# Reading a nanobody interface on a polyketide cyclase

The target is a polyketide cyclase from Dielma fastidiosa. Its site combines a helical face with neighbouring strands and loops, and the binder is a 121-residue nanobody. Every structure and outcome here is a model's prediction, not an experimental measurement.

Target sequence: MTSSKIKMTIDAPLTCVWEVVTSLENYTWRSDISKLEVINDKQFVEISQEGISTYFTITVTKPYQQWAFDIENDNMTGHWIGNFTDHETYTEVEFIETVTAKKILMKPFIKMYLKKQQAIYCQDLKRAVKDRN

Starting nanobody: QVQLQESGGGLVQPGGSLRLSCAASGRISSNSYMSWFRQAPGKEREFVAVADRSTNDKFYADSVQGRFTVSRDDAKNTVYLQMNSLKPEDTAVYYCAIIEILRYFGPIAYWGQGTQVTVSA

The two are predicted to dock like this:
Amino acid sequence: MTSSKIKMTIDAPLTCVWEVVTSLENYTWRSDISKLEVINDKQFVEISQEGISTYFTITVTKPYQQWAFDIENDNMTGHWIGNFTDHETYTEVEFIETVTAKKILMKPFIKMYLKKQQAIYCQDLKRAVKDRN
Amino acid sequence: QVQLQESGGGLVQPGGSLRLSCAASGRISSNSYMSWFRQAPGKEREFVAVADRSTNDKFYADSVQGRFTVSRDDAKNTVYLQMNSLKPEDTAVYYCAIIEILRYFGPIAYWGQGTQVTVSA
């Protein structure tokens, strides 16, 4: 089990940041996925650029405060938590991701992977928020 | 399709050095990891070293930290493993691997055939 956390500020109001992050309809700001399919009110699937499906089950929705979900595919299980703090003209976000590899060869790479994915996610988010403001 | 060929293995005395090379044919993603694994007789294959192709970040197994250095030549599609201060416990077949790890899914891995490294007096 490997965990990674990133904490940062985004120069946008909380409502904008929350809506970008939690939108299951407007996902094209994400550079790492090709498609997102909603299954029901708690479950969705992301399809990677390489065509790999990953299944998500929403576990927490506290509007403008916290969004969390469980993650599953053939290669890993995980959990993601997003915490949001309002500072009026900017928003502080804290994203925590925990991953357990199902394949032993993945274990040495998980920490590097998580840091890289968090960086890409945050870059995409900053760009998406700037384009809306 | 990526094909990998290792070279540079051999017999060396304790304290000696070897440099392994792994030439890749075909197209390699900029988001890949160029890595080395090894397998000693009667043991499971284990991680040795990795270079992140996109960031130049490098990571080593504790057992080789400070003795081994991974590097790459992108123009030749080649990754290297410089092995210094070799010990008998470094005796193994060394495998090159190209690993693609994308968000929330497992790696796509291409493996070489392996090259034998033997460290003995």
């Amino acid at each position: 089990m490997t965990s990674s956390k990133i904490k940062m500020t985004i120069d946008a109001p909380l409502t904008c940041v929350w809506e970008v992050v939690t939108s299951l309809e407007n996902y094209t700001w994400r550079s790492d996925i090709s498609k997102l399919e909603v299954i029901n009110d708690k479950q969705f699937v992301e399809i990677s650029q390489e065509g790999i499906s990953t299944y998500f089950t929403i576990t927490v929705t506290k509007p403008y405060q916290q969004w969390a979900f469980d993650i599953e595919n053939d290669n890993m299980t995980g959990h993601w938590i997003g915490n949001f703090t309002d500072h009026e003209t900017y928003t502080e976000v804290e994203f925590i991701e925990t991953v357990t590899a199902k394949k032993i060869l993945m274990k040495p790479f998980i920490k590097m992977y998580l840091k890289k994915q968090q960086a890409i996610y945050c870059q995409d988010l900053k760009r998406a928020v700037k384009d809306r403001n | 399709q990526v094909q990998l060929q290792e070279s540079g293995g051999g017999l060396v005395q304790p304290g000696g050095s070897l440099r392994l090379s792994c030439a890749a044919s075909g197209r390699i993603s900029s988001n890949s990891y160029m890595s080395w694994f090894r397998q000693a007789p009667g043991k499971e294959r284990e991680f040795v070293a990795v270079a992140d192709r996109s960031t130049n970040d490098k990571f080593y197994a504790d057992s080789v930290q400070g003795r081994f250095t991974v590097s790459r030549d992108d123009a030749k599609n080649t990754v290297y493993l410089q092995m210094n201060s070799l010990k008998p416990e470094d005796t193994a077949v060394y495998y090159c691997a190209i690993i693609e790890i994308l968000r929330y899914f497992g790696p796509i891995a291409y493996w070489g055939q392996g090259t034998q490294v033997t460290v003995s007096a």

Numbering runs sequentially along each chain, not by an antibody scheme. Each variant edits the working design, the best so far. Edited residues are the nanobody's, and the residues they touch are the target's.

## The CDR3 tip and its flanking loops

What if Asp52 goes to Tyr and Tyr104 to Trp? Asp52 forms a salt bridge with Lys116, while Tyr104 packs against Thr54, Phe56, Ile71 and Met76 and hydrogen-bonds to Glu97.

Prediction: Binding is reduced, with no reliable pose. Lost charge pairing or added bulk could be responsible.

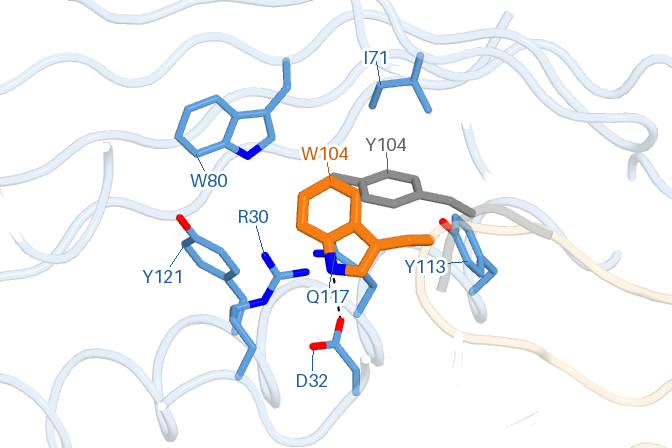
Tyr104 to Trp near target Ile71, Trp80 and Tyr113, with old side chains gray, new ones orange and target residues blue. Only one of the repeated predictions is pictured each time, with dashes for its possible hydrogen bonds; the text goes by what most predictions agree on, which may be fewer bonds.

How about Asp52 to Ala, Asp57 to Ser and Phe105 to His? Asp52 pairs with Lys116, Asp57 grazes Met112, and Phe105 brushes Asn75 and Tyr113.

Prediction: The modelled interface deteriorates sharply and its placement is uncertain. Removing the salt bridge is again a suspect.

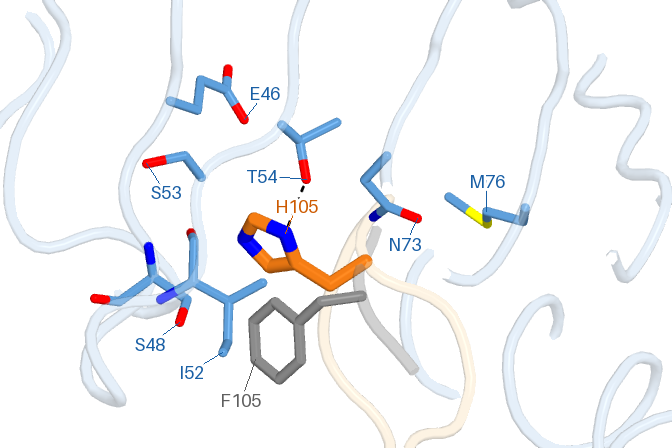
Phe105 to His near target Ile52, Asn73 and Met76.

What follows from Tyr33 to Lys and Tyr104 to Asp? Tyr33 rests on Phe109 and Met112, and Tyr104 on Phe56 and Met76.

Prediction: Affinity is lower, and no dependable pose emerges. Charges probably suit these greasy surroundings poorly.

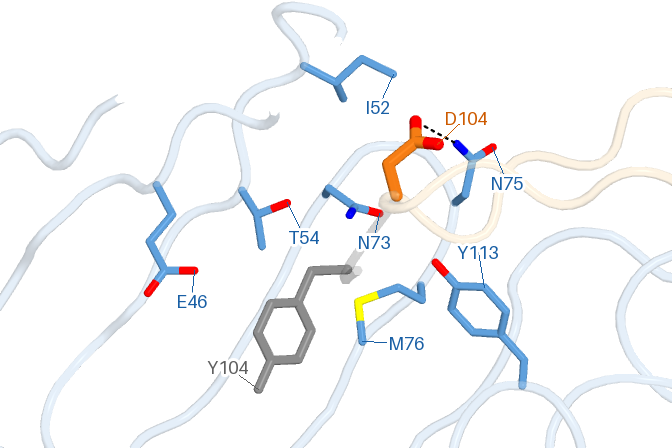
Tyr104 to Asp near target Thr54, Asn73 and Met76.

## CDR3 along the helical face

What do Ile99 to Leu and Phe105 to Leu do? Ile99 packs on Phe109, while Phe105 only skims Ile52, Asn73, Asn75 and Tyr113.

Prediction: The modelled interface improves, and both edits are kept. Leu99 retains Phe109. Binder Leu105 settles against Met76, Val99, Ala101 and Tyr113, its backbone hydrogen-bonding to Asn75 and Tyr113. Flexible leucine may fit where the ring does not.

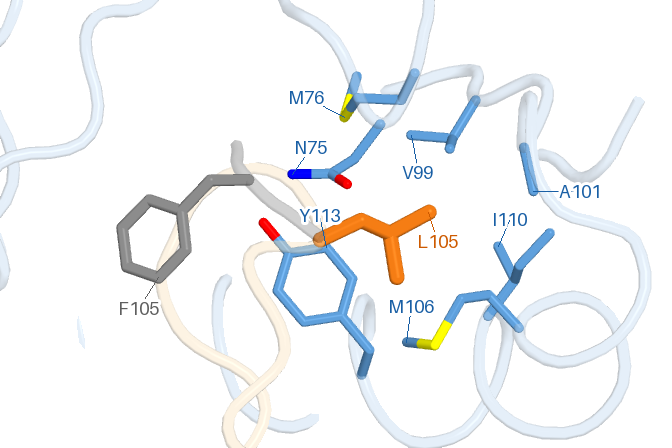
Phe105 to Leu near target Met76, Val99 and Tyr113.

What about Val50 to Ile and Ile101 to Tyr? Val50 touches Phe109 and Met112, and Ile101 touches Met106, Phe109 and Tyr113.

Prediction: The pair impairs binding. Ile50 keeps its partners, but Tyr101 merely grazes Glu50, and binder Tyr33 and Ser35 lose Phe109. The ring may be too large here.

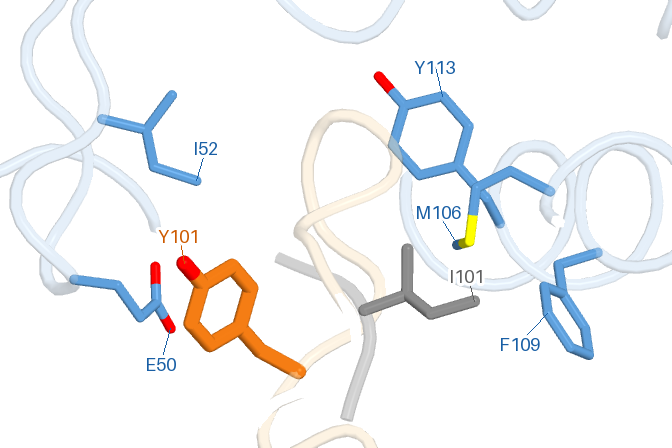
Ile101 to Tyr near target Glu50, Met106 and Phe109.

What if Asn31 goes to Ser and Leu105 to Met? Asn31 hydrogen-bonds to Lys116, and the leucine packs between Met76, Val99, Ala101 and Tyr113.

Prediction: Affinity falls. Ser31 bonds to Lys116 through its backbone. Met105 shifts toward Met106 and Ile110, while binder Tyr104 loses Ile71 and Met76, suggesting the longer chain displaces the loop.

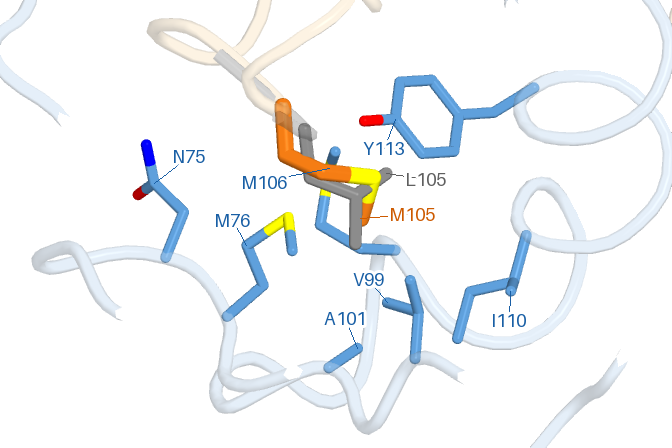
Leu105 to Met near target Met76, Met106 and Ile110.

How do Phe59 to Glu, Leu99 to Val and Ile108 to Met fare? Phe59 brushes Pro108 and Met112, Leu99 meets Phe109, and Ile108 has no lasting partner.

Prediction: The modelled interface deteriorates. Glu59 packs on Met112, Val99 keeps Phe109, and Met108 finds no partner. Binder Tyr104 loses hydrogen bonds to Arg30 and Glu46, for no evident reason.

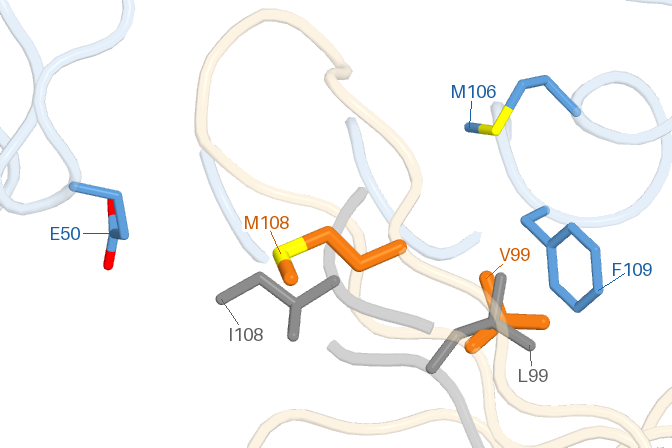
Leu99 to Val and Ile108 to Met, with target Glu50, Met106 and Phe109.

What comes of Ile101 to Arg and Leu105 to Asn? Both old residues pack on Tyr113, with Ile101 also on Phe109 and the leucine on Met76.

Prediction: Binding is greatly reduced, without a trustworthy pose. Polar groups likely cannot replace this hydrophobic packing.

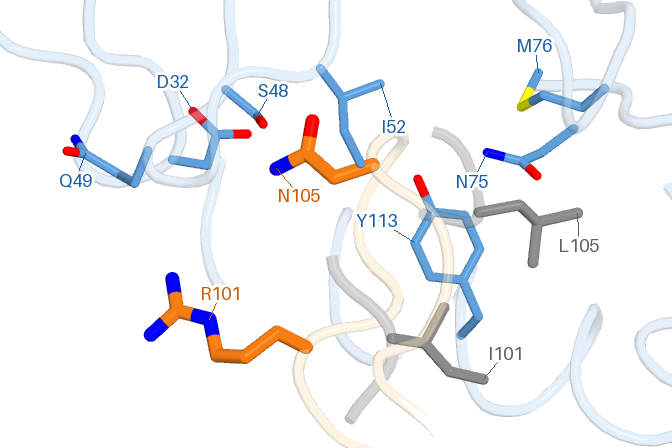
Ile101 to Arg and Leu105 to Asn, overlaid on the earlier pose near target Ile52, Met76 and Tyr113.

## The CDR3 turn and the CDR2 edge

What about Lys58 to Thr and Arg103 to Pro? Lys58 makes no stable contact. Arg103 forms salt bridges with Asp32 and Glu97 but lies near the like-charged Arg30.

Prediction: Affinity is higher, so both edits carry forward. Thr58 grazes Met112, Pro103 packs on Ser48, and binder Phe59 gains Pro108. A stiffer loop and less repulsion may outweigh the lost salt bridges.

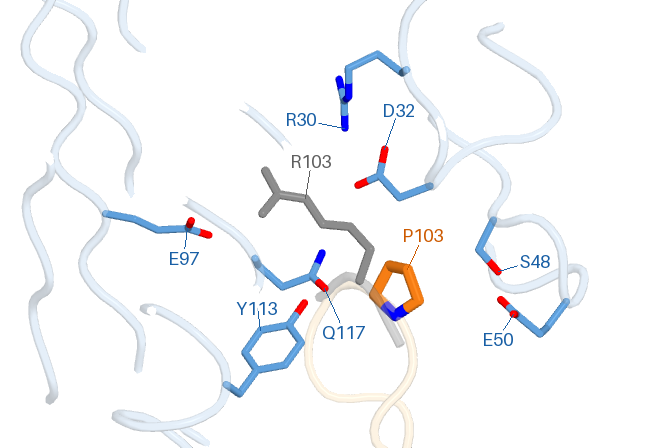
Arg103 to Pro near target Arg30, Asp32 and Ser48.

What if Phe59 goes to Tyr, Leu105 to Tyr and Pro107 to Gln? Phe59 rests on Pro108, the leucine on Met76, Ala101, Ile110 and Tyr113, and Pro107 on Met106.

Prediction: Binding is strongly impaired. Tyr59 moves to Met112, and Gln107 touches target Leu105 and Met106. Tyr105 packs widely, but binder Tyr104 loses Ile71 and Met76, possibly through crowding.

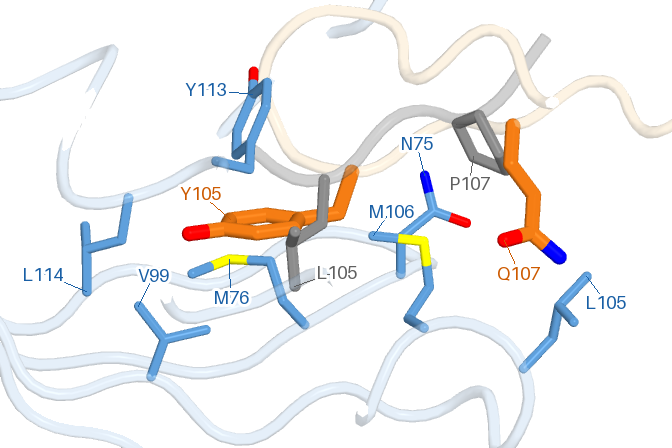
Leu105 to Tyr and Pro107 to Gln near target Met76, Met106 and Tyr113.

What does Gly106 to Ala do? The glycine lightly touches Asn75.

Prediction: Binding is improved, and Ala106 joins the working design. It brushes Ile52 as well as Asn75, so modest packing or a steadier backbone may explain the gain.

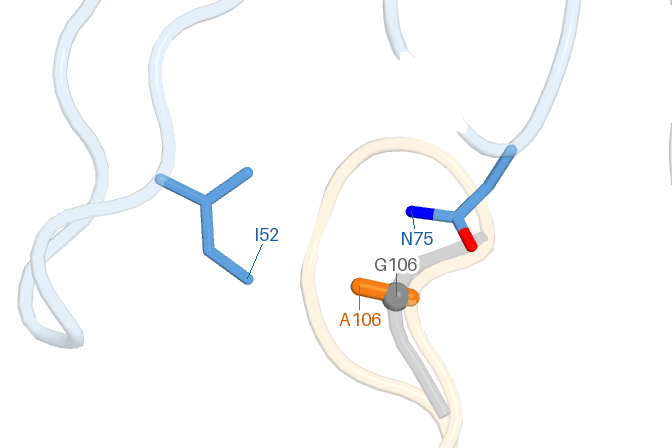
Gly106 to Ala beside target Ile52 and Asn75.

How about Val50 to Ala, Phe59 to Arg and Tyr104 to His? Val50 covers Phe109 and Met112, Phe59 meets Pro108, and Tyr104 hydrogen-bonds to Arg30 and Glu46 amid extensive packing.

Prediction: Affinity is much lower. Arg59 bonds to Pro108's backbone, but Ala50 loses Met112, and His104 loses Arg30 and Ile71. Thinner packing is a plausible cause.

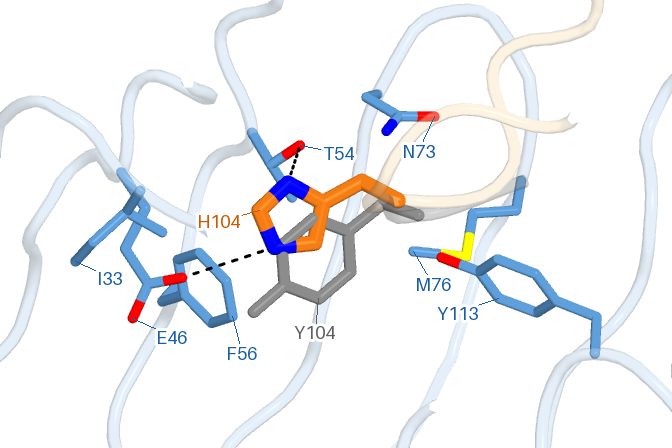
Tyr104 to His near target Glu46, Thr54 and Phe56.

## CDR1 and the later stretch of CDR3

What follows from Tyr33 to Phe and Pro107 to Tyr? Tyr33 packs on Phe109 and Met112 and hydrogen-bonds to Lys116, while Pro107 rests on Met106.

Prediction: The modelled interface deteriorates markedly. Phe33 holds only Met112, Tyr107 just skims Met106, and binder Ile101 loses Met106 and Phe109. Either edit might unseat the helical face.

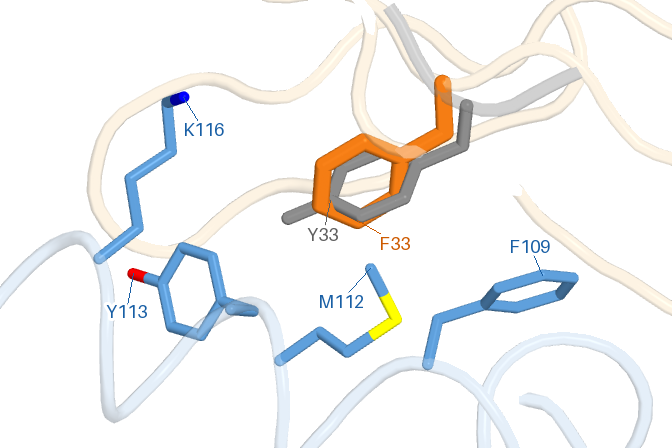
Tyr33 to Phe near target Phe109, Met112 and Lys116.

And Pro107 to Tyr alone, replacing the proline that lies against Met106?

Prediction: Binding drops steeply. Tyr107 finds no consistent partner, binder Tyr33 and Ser35 lose Phe109, and the Lys116 salt bridge breaks. This edit is therefore damaging even without Phe33, perhaps by reshaping the loop.

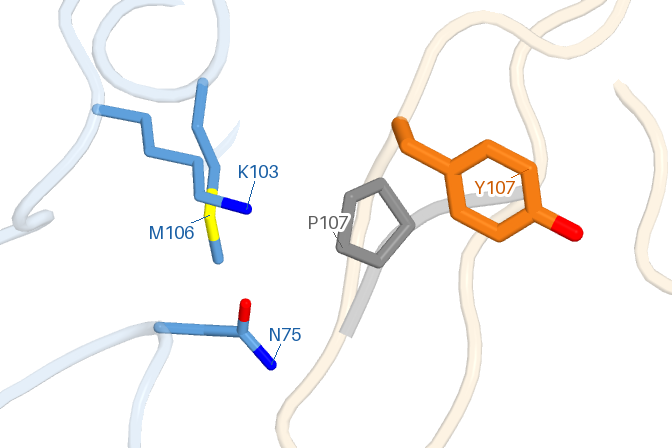
Pro107 to Tyr near target Asn75, Lys103 and Met106.

What about Tyr104 to Gly, Pro107 to Tyr and Ala109 to Val? Tyr104 packs on Thr54, Phe56, Ile71 and Met76, Pro107 touches Met106, and Ala109 has no regular contact.

Prediction: Binding improves, and all three are kept. Gly104 hydrogen-bonds through its backbone to Asn73, Asn75 and Tyr113. Tyr107 now packs on target Lys103, Leu105 and Met106, and Val109 grazes that leucine. Glycine may free the loop to seat the ring, though Val109 could also contribute.

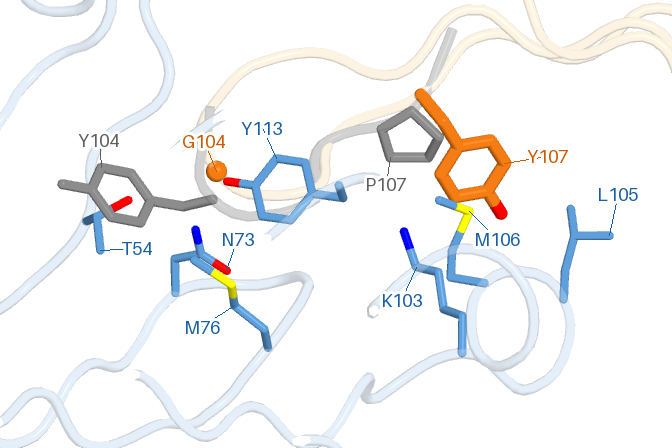
Tyr104 to Gly and Pro107 to Tyr near target Asn73, Lys103 and Met106.

What if Pro103 goes to Asp and Gly104 to Ser? Pro103 brushes Asp32, Ser48 and Glu50, and Gly104 bonds to Asn73, Asn75 and Tyr113.

Prediction: Affinity is far lower. Ser104 keeps those bonds and adds one to Thr54, but Asp103 sits against Asp32 and near Glu50. Repulsion between acids is a likely cause.

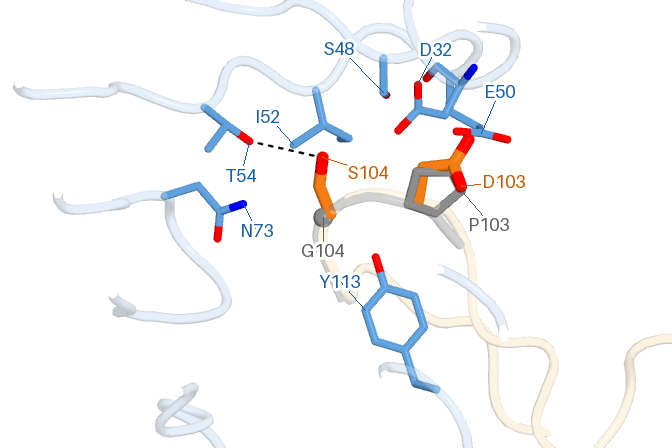
Pro103 to Asp and Gly104 to Ser near target Asp32, Glu50 and Thr54.

## The whole interface

The best design carries Thr58, Leu99, Pro103, Gly104, Leu105, Ala106, Tyr107 and Val109. Its interface is modelled with confidence, and predicted binding is far better than at the start.

Final nanobody: QVQLQESGGGLVQPGGSLRLSCAASGRISSNSYMSWFRQAPGKEREFVAVADRSTNDTFYADSVQGRFTVSRDDAKNTVYLQMNSLKPEDTAVYYCAILEILPGLAYIVYWGQGTQVTVSA

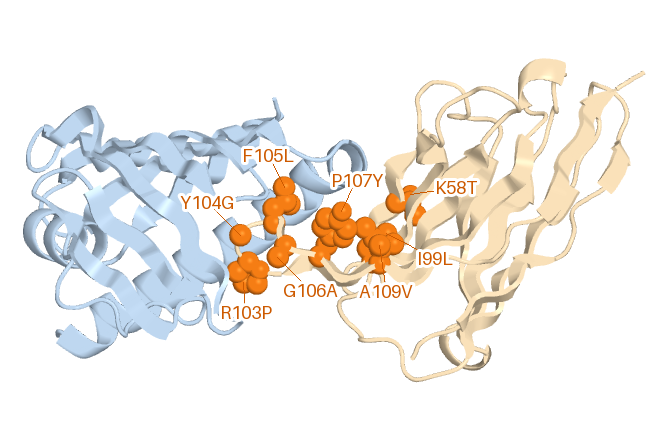
The final complex, with the target pale blue, the binder pale orange and changed side chains as orange spheres.

The predictions favor hydrophobic cover for the target's helical face around Met106, Phe109 and Met112, supplied by binder Tyr33, Phe37, Val50, Leu99 and Ile101. Target Lys116 takes polar partners: binder Asp52, Ser54 and Tyr33.

In CDR3, they favor uncharged proline at 103, backbone hydrogen bonds at 104, leucine at 105 against target Met76 and Tyr113, and alanine at 106. Tyr107 is favored only alongside Gly104 and Val109.

They disfavor losing Asp52, placing an acid at 103, and putting aromatic or polar side chains at 101 or 105. Most of these edits come in combinations, so their individual effects remain inferences.